# Notebook: a nanobody against a Micromonospora flavin reductase

The most distinctive residue of this site is a glutamate on a target helix. An arginine comes just before it, a second glutamate just after, and a third one helical turn further on. This acidic ridge borders a greasy patch of methionine, valine and tyrosine, so a binder here has to satisfy both charge and oil.

The target is flavin reductase from Micromonospora; the chain used may be only one domain of it.

Target sequence: MSSGPVEHVASRPTWRCRACGTAWPCSPAKLRLLAEYRENLPNLMVYLVTLREEAAEQLAGLGGSEPPTDLHRRFTDWVPARPR

The binder is a nanobody, with residues counted straight along the chain.

Starting binder sequence: EVQLVESGGGLVQPGGSLRLSCAASGFTSSRYFMAWFRQAPGKEREGVSGIFSRSGSTYYADSVKGRFTISSDNAKNTVYLQMNSLRPEDTAVYYCARRDLGSGISPSFESGFYWGKGTLVTVSS

Backbone model:
């Protein structure tokens, strides 16, 4: 019934991308976020740290692994120090 | 009615220090993210630092790491920003902001914050 692709957004509580099924943020999501915040990467970082905390709580509820170090790499370490 | 009241702004020479406070009242959630944002003249408001109430995790923008320290006193519903080694480029209006972390999926990021009125920090010779 749907005629268009699903957007690259996270499912809760699993934090998988609805469109491609990989761990969110996927590559298309990262590119969209960098474009949206290209003039204000500090605000992108604030957003991503709030998502990281939400994800840590929800993934812990599923019996996941040690989340804090892996989630830092996953959610924040891909953000460049300067906009392009 | 919820309120965020910033204080501690002022004029300081380069290399100086200031401590900002943000007192929150009227909020009911024990799970929240409180943050400082700043807006310099002619620029967009940008995130500076933040702290999560439960985990105590902190965030710092690269431009302030090592110079600014965020802390909280949950008994007083107050968050502090200790600003050391201040530079002229730190001149801005500093806003306290709070986002309650509810049970799940959040609204849009920007619309989920409550904002204070701001306190001016001027770093000048």
């Amino acid at each position: 019934m749907s005629s268009g692709p699903v957007e690259h957004v996270a499912s809760r509580p699993t934090w998988r991308c609805r469109a491609c099924g990989t761990a969110w943020p996927c590559s298309p999501a990262k590119l969209r976020l960098l474009a949206e915040y290209r003039e204000n990467l500090p605000n992108l970082m604030v957003y991503l740290v709030t998502l990281r905390e939400e994800a840590a709580e929800q993934l812990a509820g599923l019996g996941g692994s040690e989340p804090p170090t892996d989630l830092h790499r996953r959610f924040t370490d891909w953000v460049p120090a300067r906009p392009r | 009615e919820v309120q965020l009241v910033e204080s501690g702004g002022g004029l300081v020479q380069p290399g100086g220090s200031l401590r900002l406070s943000c007192a929150a009242s009227g909020f009911t959630s024990s799970r929240y993210f409180m943050a400082w944002f700043r807006q310099a003249p002619g620029k967009e408001r940008e995130g500076v630092s933040g702290i999560f109430s439960r985990s105590g995790s902190t965030y710092y923008a690269d431009s302030v790491k090592g110079r600014f320290t965020i802390s909280s006193d949950n008994a007083k519903n107050t968050v502090y920003l200790q600003m050391n080694s201040l530079r002229p480029e730190d001149t801005a209006v500093y806003y306290c902001a709070r986002r309650d972390l509810g049970s799940g999926i959040s609204p849009s990021f920007e619309s989920g914050f409550y904002w204070g009125k701001g306190t001016l920090v001027t770093v000048s010779s």

The structures are predictions, and every gain or loss in binding is a computer model's judgment of them, not a laboratory measurement.

## The starting interface

On the target, the ridge is Glu53, Glu54 and Glu57, and the greasy patch is Met45, Val46, Tyr47 and Val49. In the starting binder, Arg31 in CDR1 formed a salt bridge with Glu57. In CDR2, Phe52 lay against Val49, Thr50 and Glu53, Ser55 and Ser57 hydrogen-bonded to Glu53, and Tyr59 covered Met45, Val46 and Val49. Phe109 in CDR3 sat on Val46 and Tyr47. This design was the first parent.

## CDR2 along the helix

**Round 1.** With F52Y/S57A/I105M, binding was predicted to come out weaker than for the parent, which stayed in place. The binder's new Tyr52 reached Glu57 with a hydrogen bond but left Val49 and Thr50. Ala57 only grazed Glu53, where Ser57 had hydrogen-bonded. That lost bond may be part of the cost, since alanine has no hydroxyl. Residue 105 made only marginal contact either way.

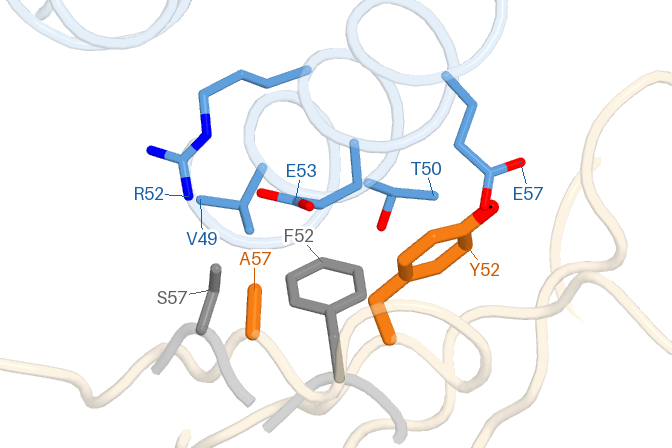
Close-up of F52Y and S57A, with the old side chains gray, the new ones orange, and target residues including Val49, Thr50, Glu53 and Glu57 blue. Here and below, any dashes link polar atoms that lie close in one sampled model; some don't hold up in repeat predictions, and the text doesn't count them.

**Round 2.** S57A/Y59M was likely a serious setback by the model's estimate, and the parent was kept. Ser57 had bonded to Glu53 and Tyr59 had covered Met45, Val46 and Val49; neither replacement could be placed reliably. Losing the serine hydroxyl beside Glu53 may again have hurt, but the two edits can't be separated.

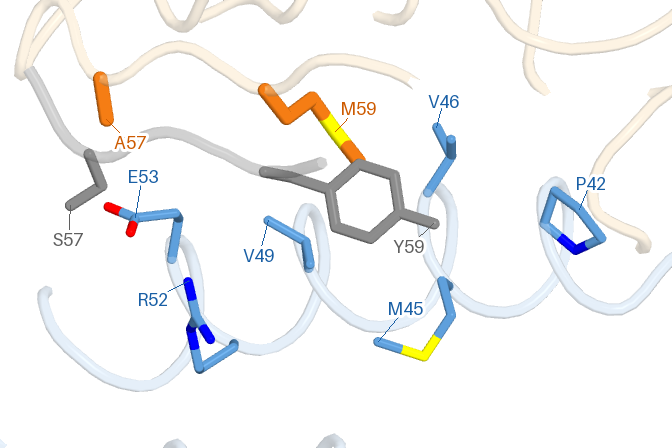
Close-up of Y59M and S57A, with target residues including Met45, Val46, Val49 and Glu53.

## The CDR3 aromatics and their neighbors

**Round 3.** F109H/E110G on the binder: predicted binding sharply down against the parent, which went forward unchanged. Phe109 had rested on Val46 and Tyr47, while Glu110 had only brushed Tyr37 and Asn43. The model found no dependable position for either new residue. Histidine is more polar than phenylalanine, a plausible mismatch for a greasy contact.

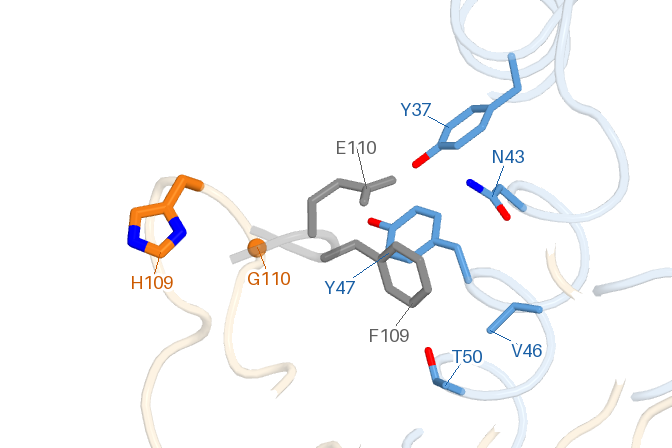
Close-up of F109H and E110G, the variant laid onto the earlier design's pose, with target residues including Tyr37, Asn43, Val46 and Tyr47.

**Round 4.** For the Y59F/F113M variant, we'd expect binding to be much weaker than the parent's, so the parent stayed. Tyr59 had covered Met45, Val46 and Val49, and Phe113 in CDR3 had touched Val46 lightly. Neither replacement had a trustworthy placement. Phenylalanine differs from tyrosine only by a hydroxyl, and the old contacts don't explain so large a drop.

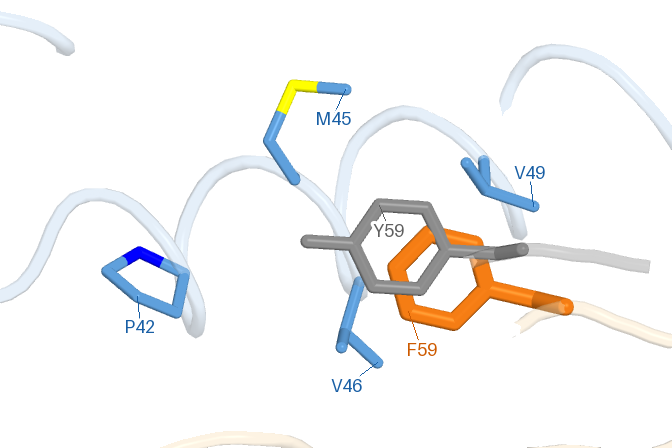
Close-up of Y59F, with target residues Pro42, Met45, Val46 and Val49.

**Round 5.** All told, the R31N/F109H variant was predicted to bind the target more weakly, and the parent held. Arg31 had formed the salt bridge with Glu57, and Phe109 had sat on Val46 and Tyr47. The new side chains' contacts were uncertain. Asparagine carries no charge, so it can't replace that salt bridge, which may account for some of the loss.

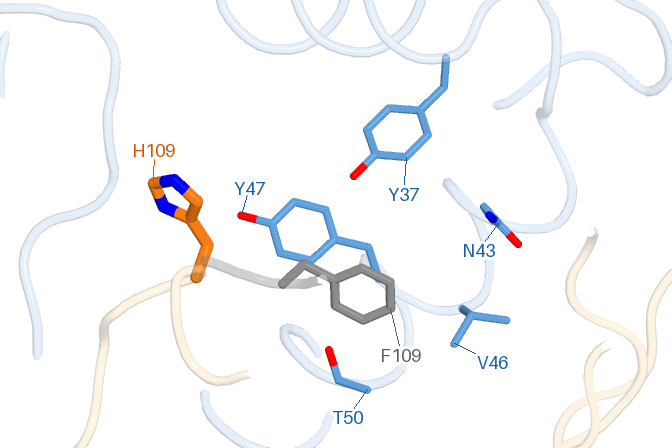
Close-up of F109H, the variant laid onto the earlier design's pose, with target residues including Tyr37, Asn43, Val46 and Tyr47.

## Residue 52 and the loop across from it

**Round 6.** Following F52L/I105P, binding to the target was, by prediction, greatly reduced; the parent carried on. Phe52 had lain against Val49, Thr50 and Glu53, and Ile105 in CDR3 had barely met Glu54. No firm pose emerged for either edit. Proline restricts the backbone, so it may have disturbed CDR3, though the leucine could equally be to blame.

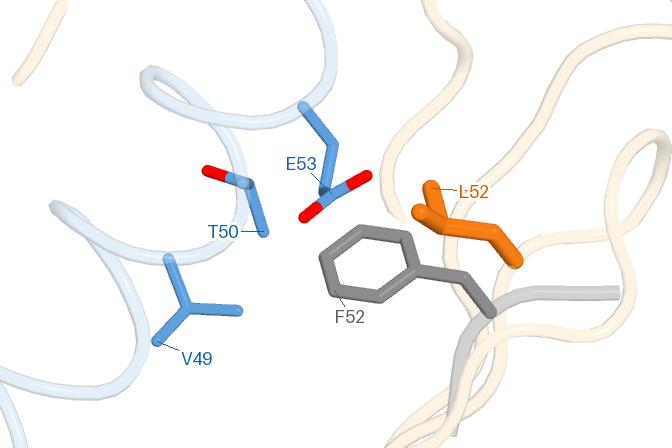
Close-up of F52L, with target residues Val49, Thr50 and Glu53.

**Round 7.** With F52Q/E110S, binding was predicted to come out far weaker than for the parent, which was retained. Gln52 replaced the ring beside Val49, Thr50 and Glu53, and Ser110 replaced a glutamate that had little contact with Tyr37 and Asn43. Neither new residue was placed with confidence, and the contacts don't show which edit did the damage.

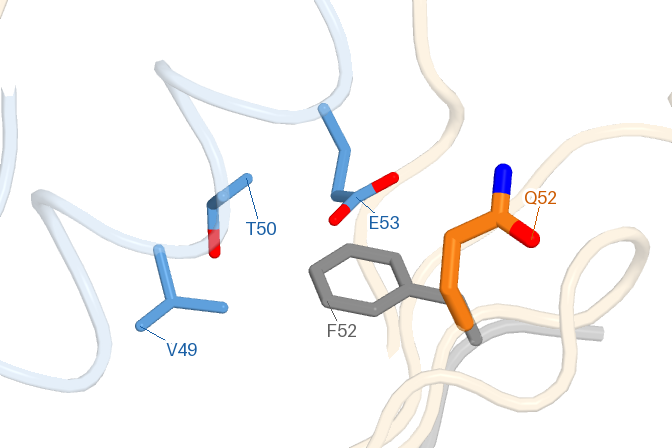
Close-up of F52Q, with target residues Val49, Thr50 and Glu53.

**Round 8.** F52Y/Y59M/I105T was likely a large setback in the model's view, leaving the parent as it was. The edits altered both CDR2 side chains that lay on Val49, plus Ile105 near Glu54. None of the three could be positioned reliably, so the cause stays open.

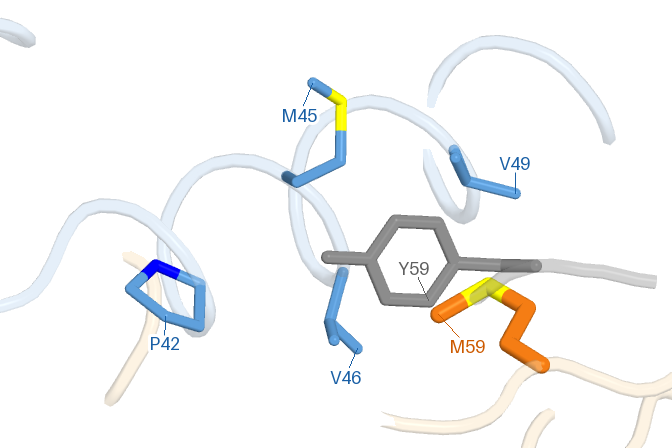
Close-up of Y59M, with target residues Pro42, Met45, Val46 and Val49.

## Residue 59 over the greasy patch

**Round 9.** Y59V/S106Y/F109V on the binder: predicted binding far down against the parent, which was kept. Tyr59 and Phe109 had both rested on Val46, the first also on Met45 and Val49, the second on Tyr47. Ser106 had no steady contact. The replacements' poses were all doubtful. Valine is much smaller than either aromatic, so the patch was probably left less well covered.

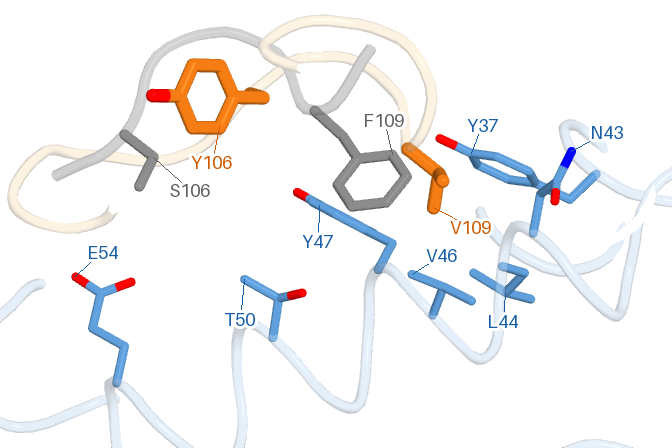
Close-up of F109V and S106Y, with target residues including Tyr37, Val46, Tyr47 and Glu54.

**Round 10.** For the F52S/Y59F/I105Q variant, we'd expect binding to be stronger than the parent's, and it became the new parent. Ser52 gave up Val49 and Thr50 but hydrogen-bonded to Glu53. Phe59 kept all of Tyr59's contacts, and Gln105 still only skimmed Glu54. Elsewhere, the binder's Arg54 gained a salt bridge with Glu53, Leu101 met Glu53, and Phe37 reached Val46, while Phe33 left Val46 and Glu46 left Pro42. The added polar and charged partners for Glu53 probably helped; the three edits share the credit.

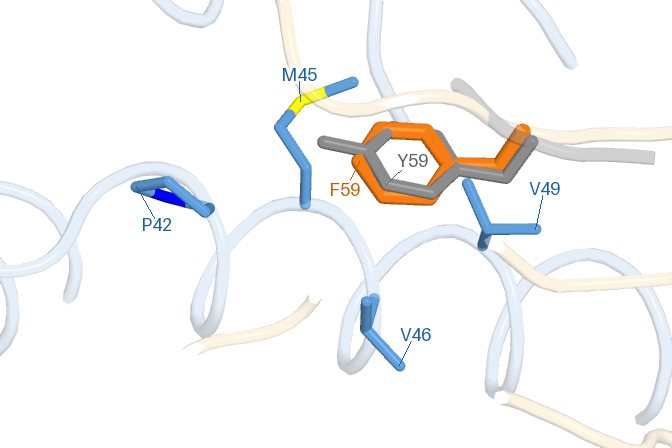
Close-up of Y59F, with target residues Pro42, Met45, Val46 and Val49.

**Round 11.** All told, the S57A/F59M variant was predicted to bind the target more strongly, and it became the parent. Ser57 no longer hydrogen-bonded to Glu53 in this background; it merely skirted Arg52, Glu53 and His72, so alanine had less to lose. Met59 kept Met45, Val46 and Val49 and added Pro42. The same two residues had fared badly together in round 2, which shows how far the surroundings matter.

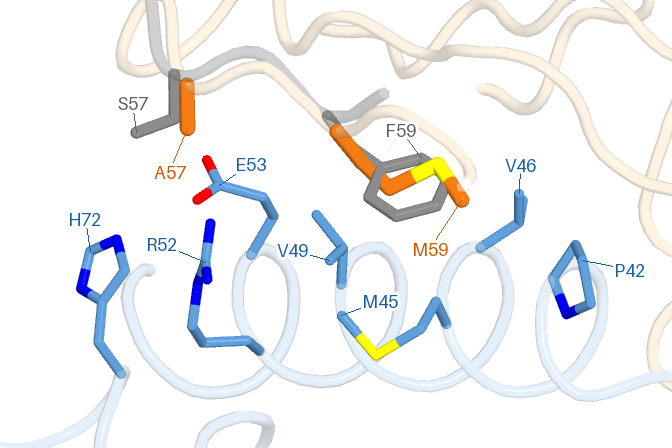
Close-up of F59M and S57A, with target residues including Pro42, Met45, Val46, Val49 and Glu53.

**Round 12.** Following R31H/F33R/M59L, binding to the target was, by prediction, severely reduced, so the parent stayed. Arg31 had paired with Glu57, Phe33 had rested on Val49, and Met59 had covered Pro42, Met45, Val46 and Val49. No replacement had a dependable pose. Putting a charged arginine where a greasy ring had met Val49 may have contributed.

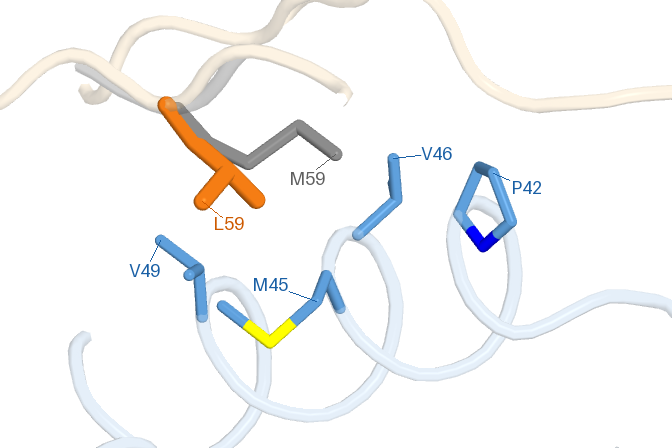
Close-up of M59L, the variant laid onto the earlier design's pose, with target residues Pro42, Met45, Val46 and Val49.

## The acidic ridge and the loops around it

**Round 13.** With S29L/S52Y, binding was predicted to come out stronger than for the parent, and the variant replaced it. Tyr52 lay against Glu53 and Glu57 and hydrogen-bonded to Glu57, whereas Ser52 had served Glu53 alone. Arg54 moved its salt bridge from Glu53 to Glu57 as Arg31 lost its own. Ala57 now met Glu53, and Leu101 met Glu54. Tyrosine's ring and hydroxyl together probably suited the ridge. Residue 29 touched nothing steadily before or after, so its share is unknown.

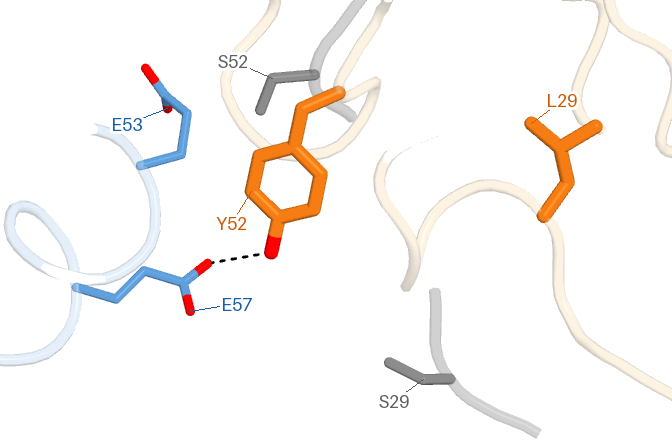
Close-up of S52Y and S29L, with target residues Glu53 and Glu57.

**Round 14.** Y52F/F109L was likely a major setback according to the model, and the parent remained. Tyr52 had bonded to Glu57, and Phe109 by now covered Tyr37, Asn43, Val46 and Tyr47. Neither new side chain was placed securely. Leucine is greasy but has no aromatic ring, which may matter at position 109.

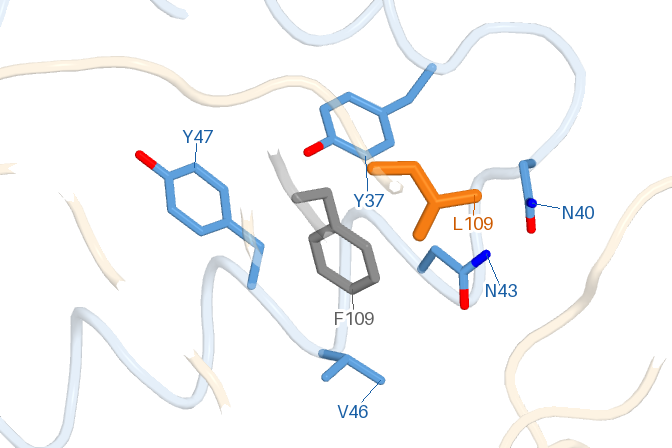
Close-up of F109L, with target residues including Tyr37, Asn43, Val46 and Tyr47.

**Round 15.** F33D/Y52H on the binder: predicted binding steeply down against the parent, which was kept. Phe33 had lain on Val49 and Thr50, and Tyr52 on Glu53 and Glu57. The new contacts could not be resolved. An aspartate adds negative charge close to an already acidic ridge, a likely source of repulsion.

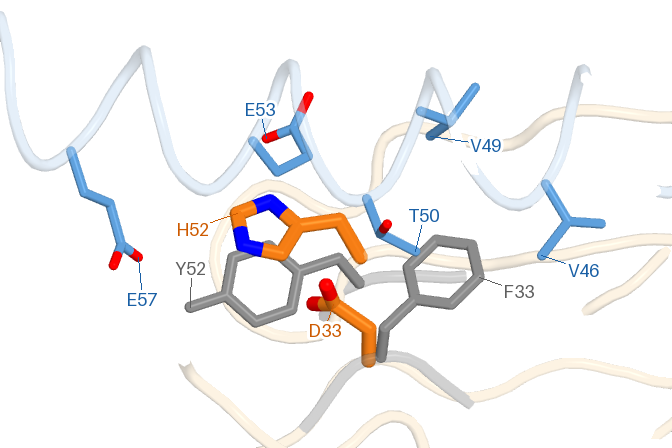
Close-up of Y52H and F33D, the variant laid onto the earlier design's pose, with target residues including Val49, Thr50, Glu53 and Glu57.

**Round 16.** For the S55T/R99P/F109T variant, we'd expect binding to be much weaker than the parent's, so nothing changed. Ser55 had hydrogen-bonded to Glu53, Arg99 had lain on Thr50, and Phe109 had covered Tyr37, Asn43, Val46 and Tyr47. All three replacements were poorly defined. Threonine is smaller and more polar than phenylalanine, so it probably filled the greasy contact badly.

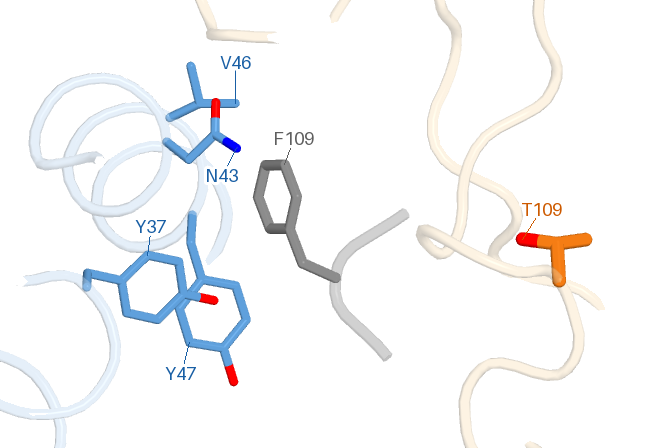
Close-up of F109T, the variant laid onto the earlier design's pose, with target residues Tyr37, Asn43, Val46 and Tyr47.

**Round 17.** All told, the R54Y/S55M variant was predicted to bind the target far more weakly, and the parent stood. Arg54 had held the salt bridge with Glu57, and Ser55 the hydrogen bond to Glu53. Neither new residue settled into a clear pose. The pair swapped a positive charge and a small hydroxyl for bulkier, uncharged side chains, a probable mismatch with two acids.

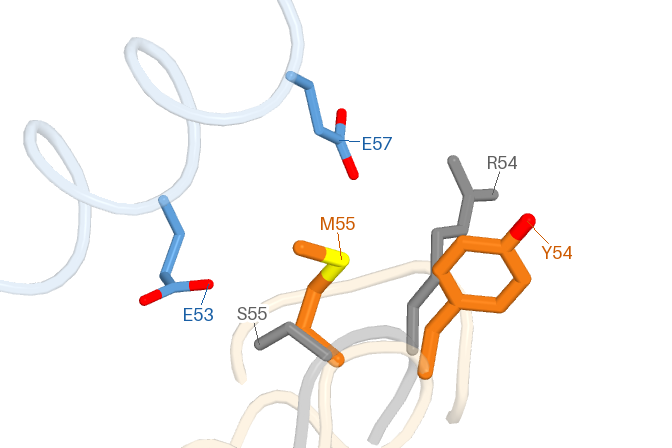
Close-up of S55M and R54Y, the variant laid onto the earlier design's pose, with target residues Glu53 and Glu57.

## The best design

The best design was the one from round 13, predicted to bind far more strongly than the start. It carries S29L/F52Y/S57A/Y59M/I105Q.

Final binder sequence: EVQLVESGGGLVQPGGSLRLSCAASGFTLSRYFMAWFRQAPGKEREGVSGIYSRSGATMYADSVKGRFTISSDNAKNTVYLQMNSLRPEDTAVYYCARRDLGSGQSPSFESGFYWGKGTLVTVSS

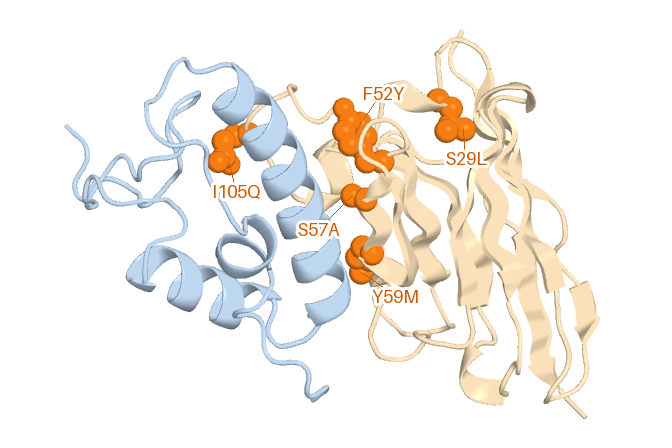
The whole final complex, target pale blue and binder pale orange, with the side chains that differ from the start shown as orange spheres.

## What this target wants from a binder

Every round combined edits, so these lessons are what the predictions favor, not proof for any single change.

Against Glu53 and Glu57, the predictions favor positive charge and hydroxyls: Arg54, Ser55 and a tyrosine at 52. Serine at 52 also served in an improved design, while tyrosine there appeared in two weaker early variants, so its value seems to depend on its neighbors. Avoid adding negative charge beside the ridge.

Over Met45, Val46 and Val49, residue 59 should be greasy and fairly large. Phenylalanine and then methionine appeared in improved designs, though both also appeared in failed combinations. Valine and leucine were tried only in weaker ones.

At 109, keep phenylalanine against Tyr37, Asn43, Val46 and Tyr47. Histidine, valine, leucine and threonine all came with losses, always alongside other edits. Phe33 also looks worth keeping on Val49 and Thr50, since arginine and aspartate there accompanied large drops.

Alanine at 57 seems acceptable once the serine no longer bonds to Glu53. The framework matters too: the backbones of Arg45 and Gly47 hydrogen-bond to the target's Asn43, and Arg45's also to Asn40, so that stretch is best left undisturbed. Above all, retest an edit when its surroundings change.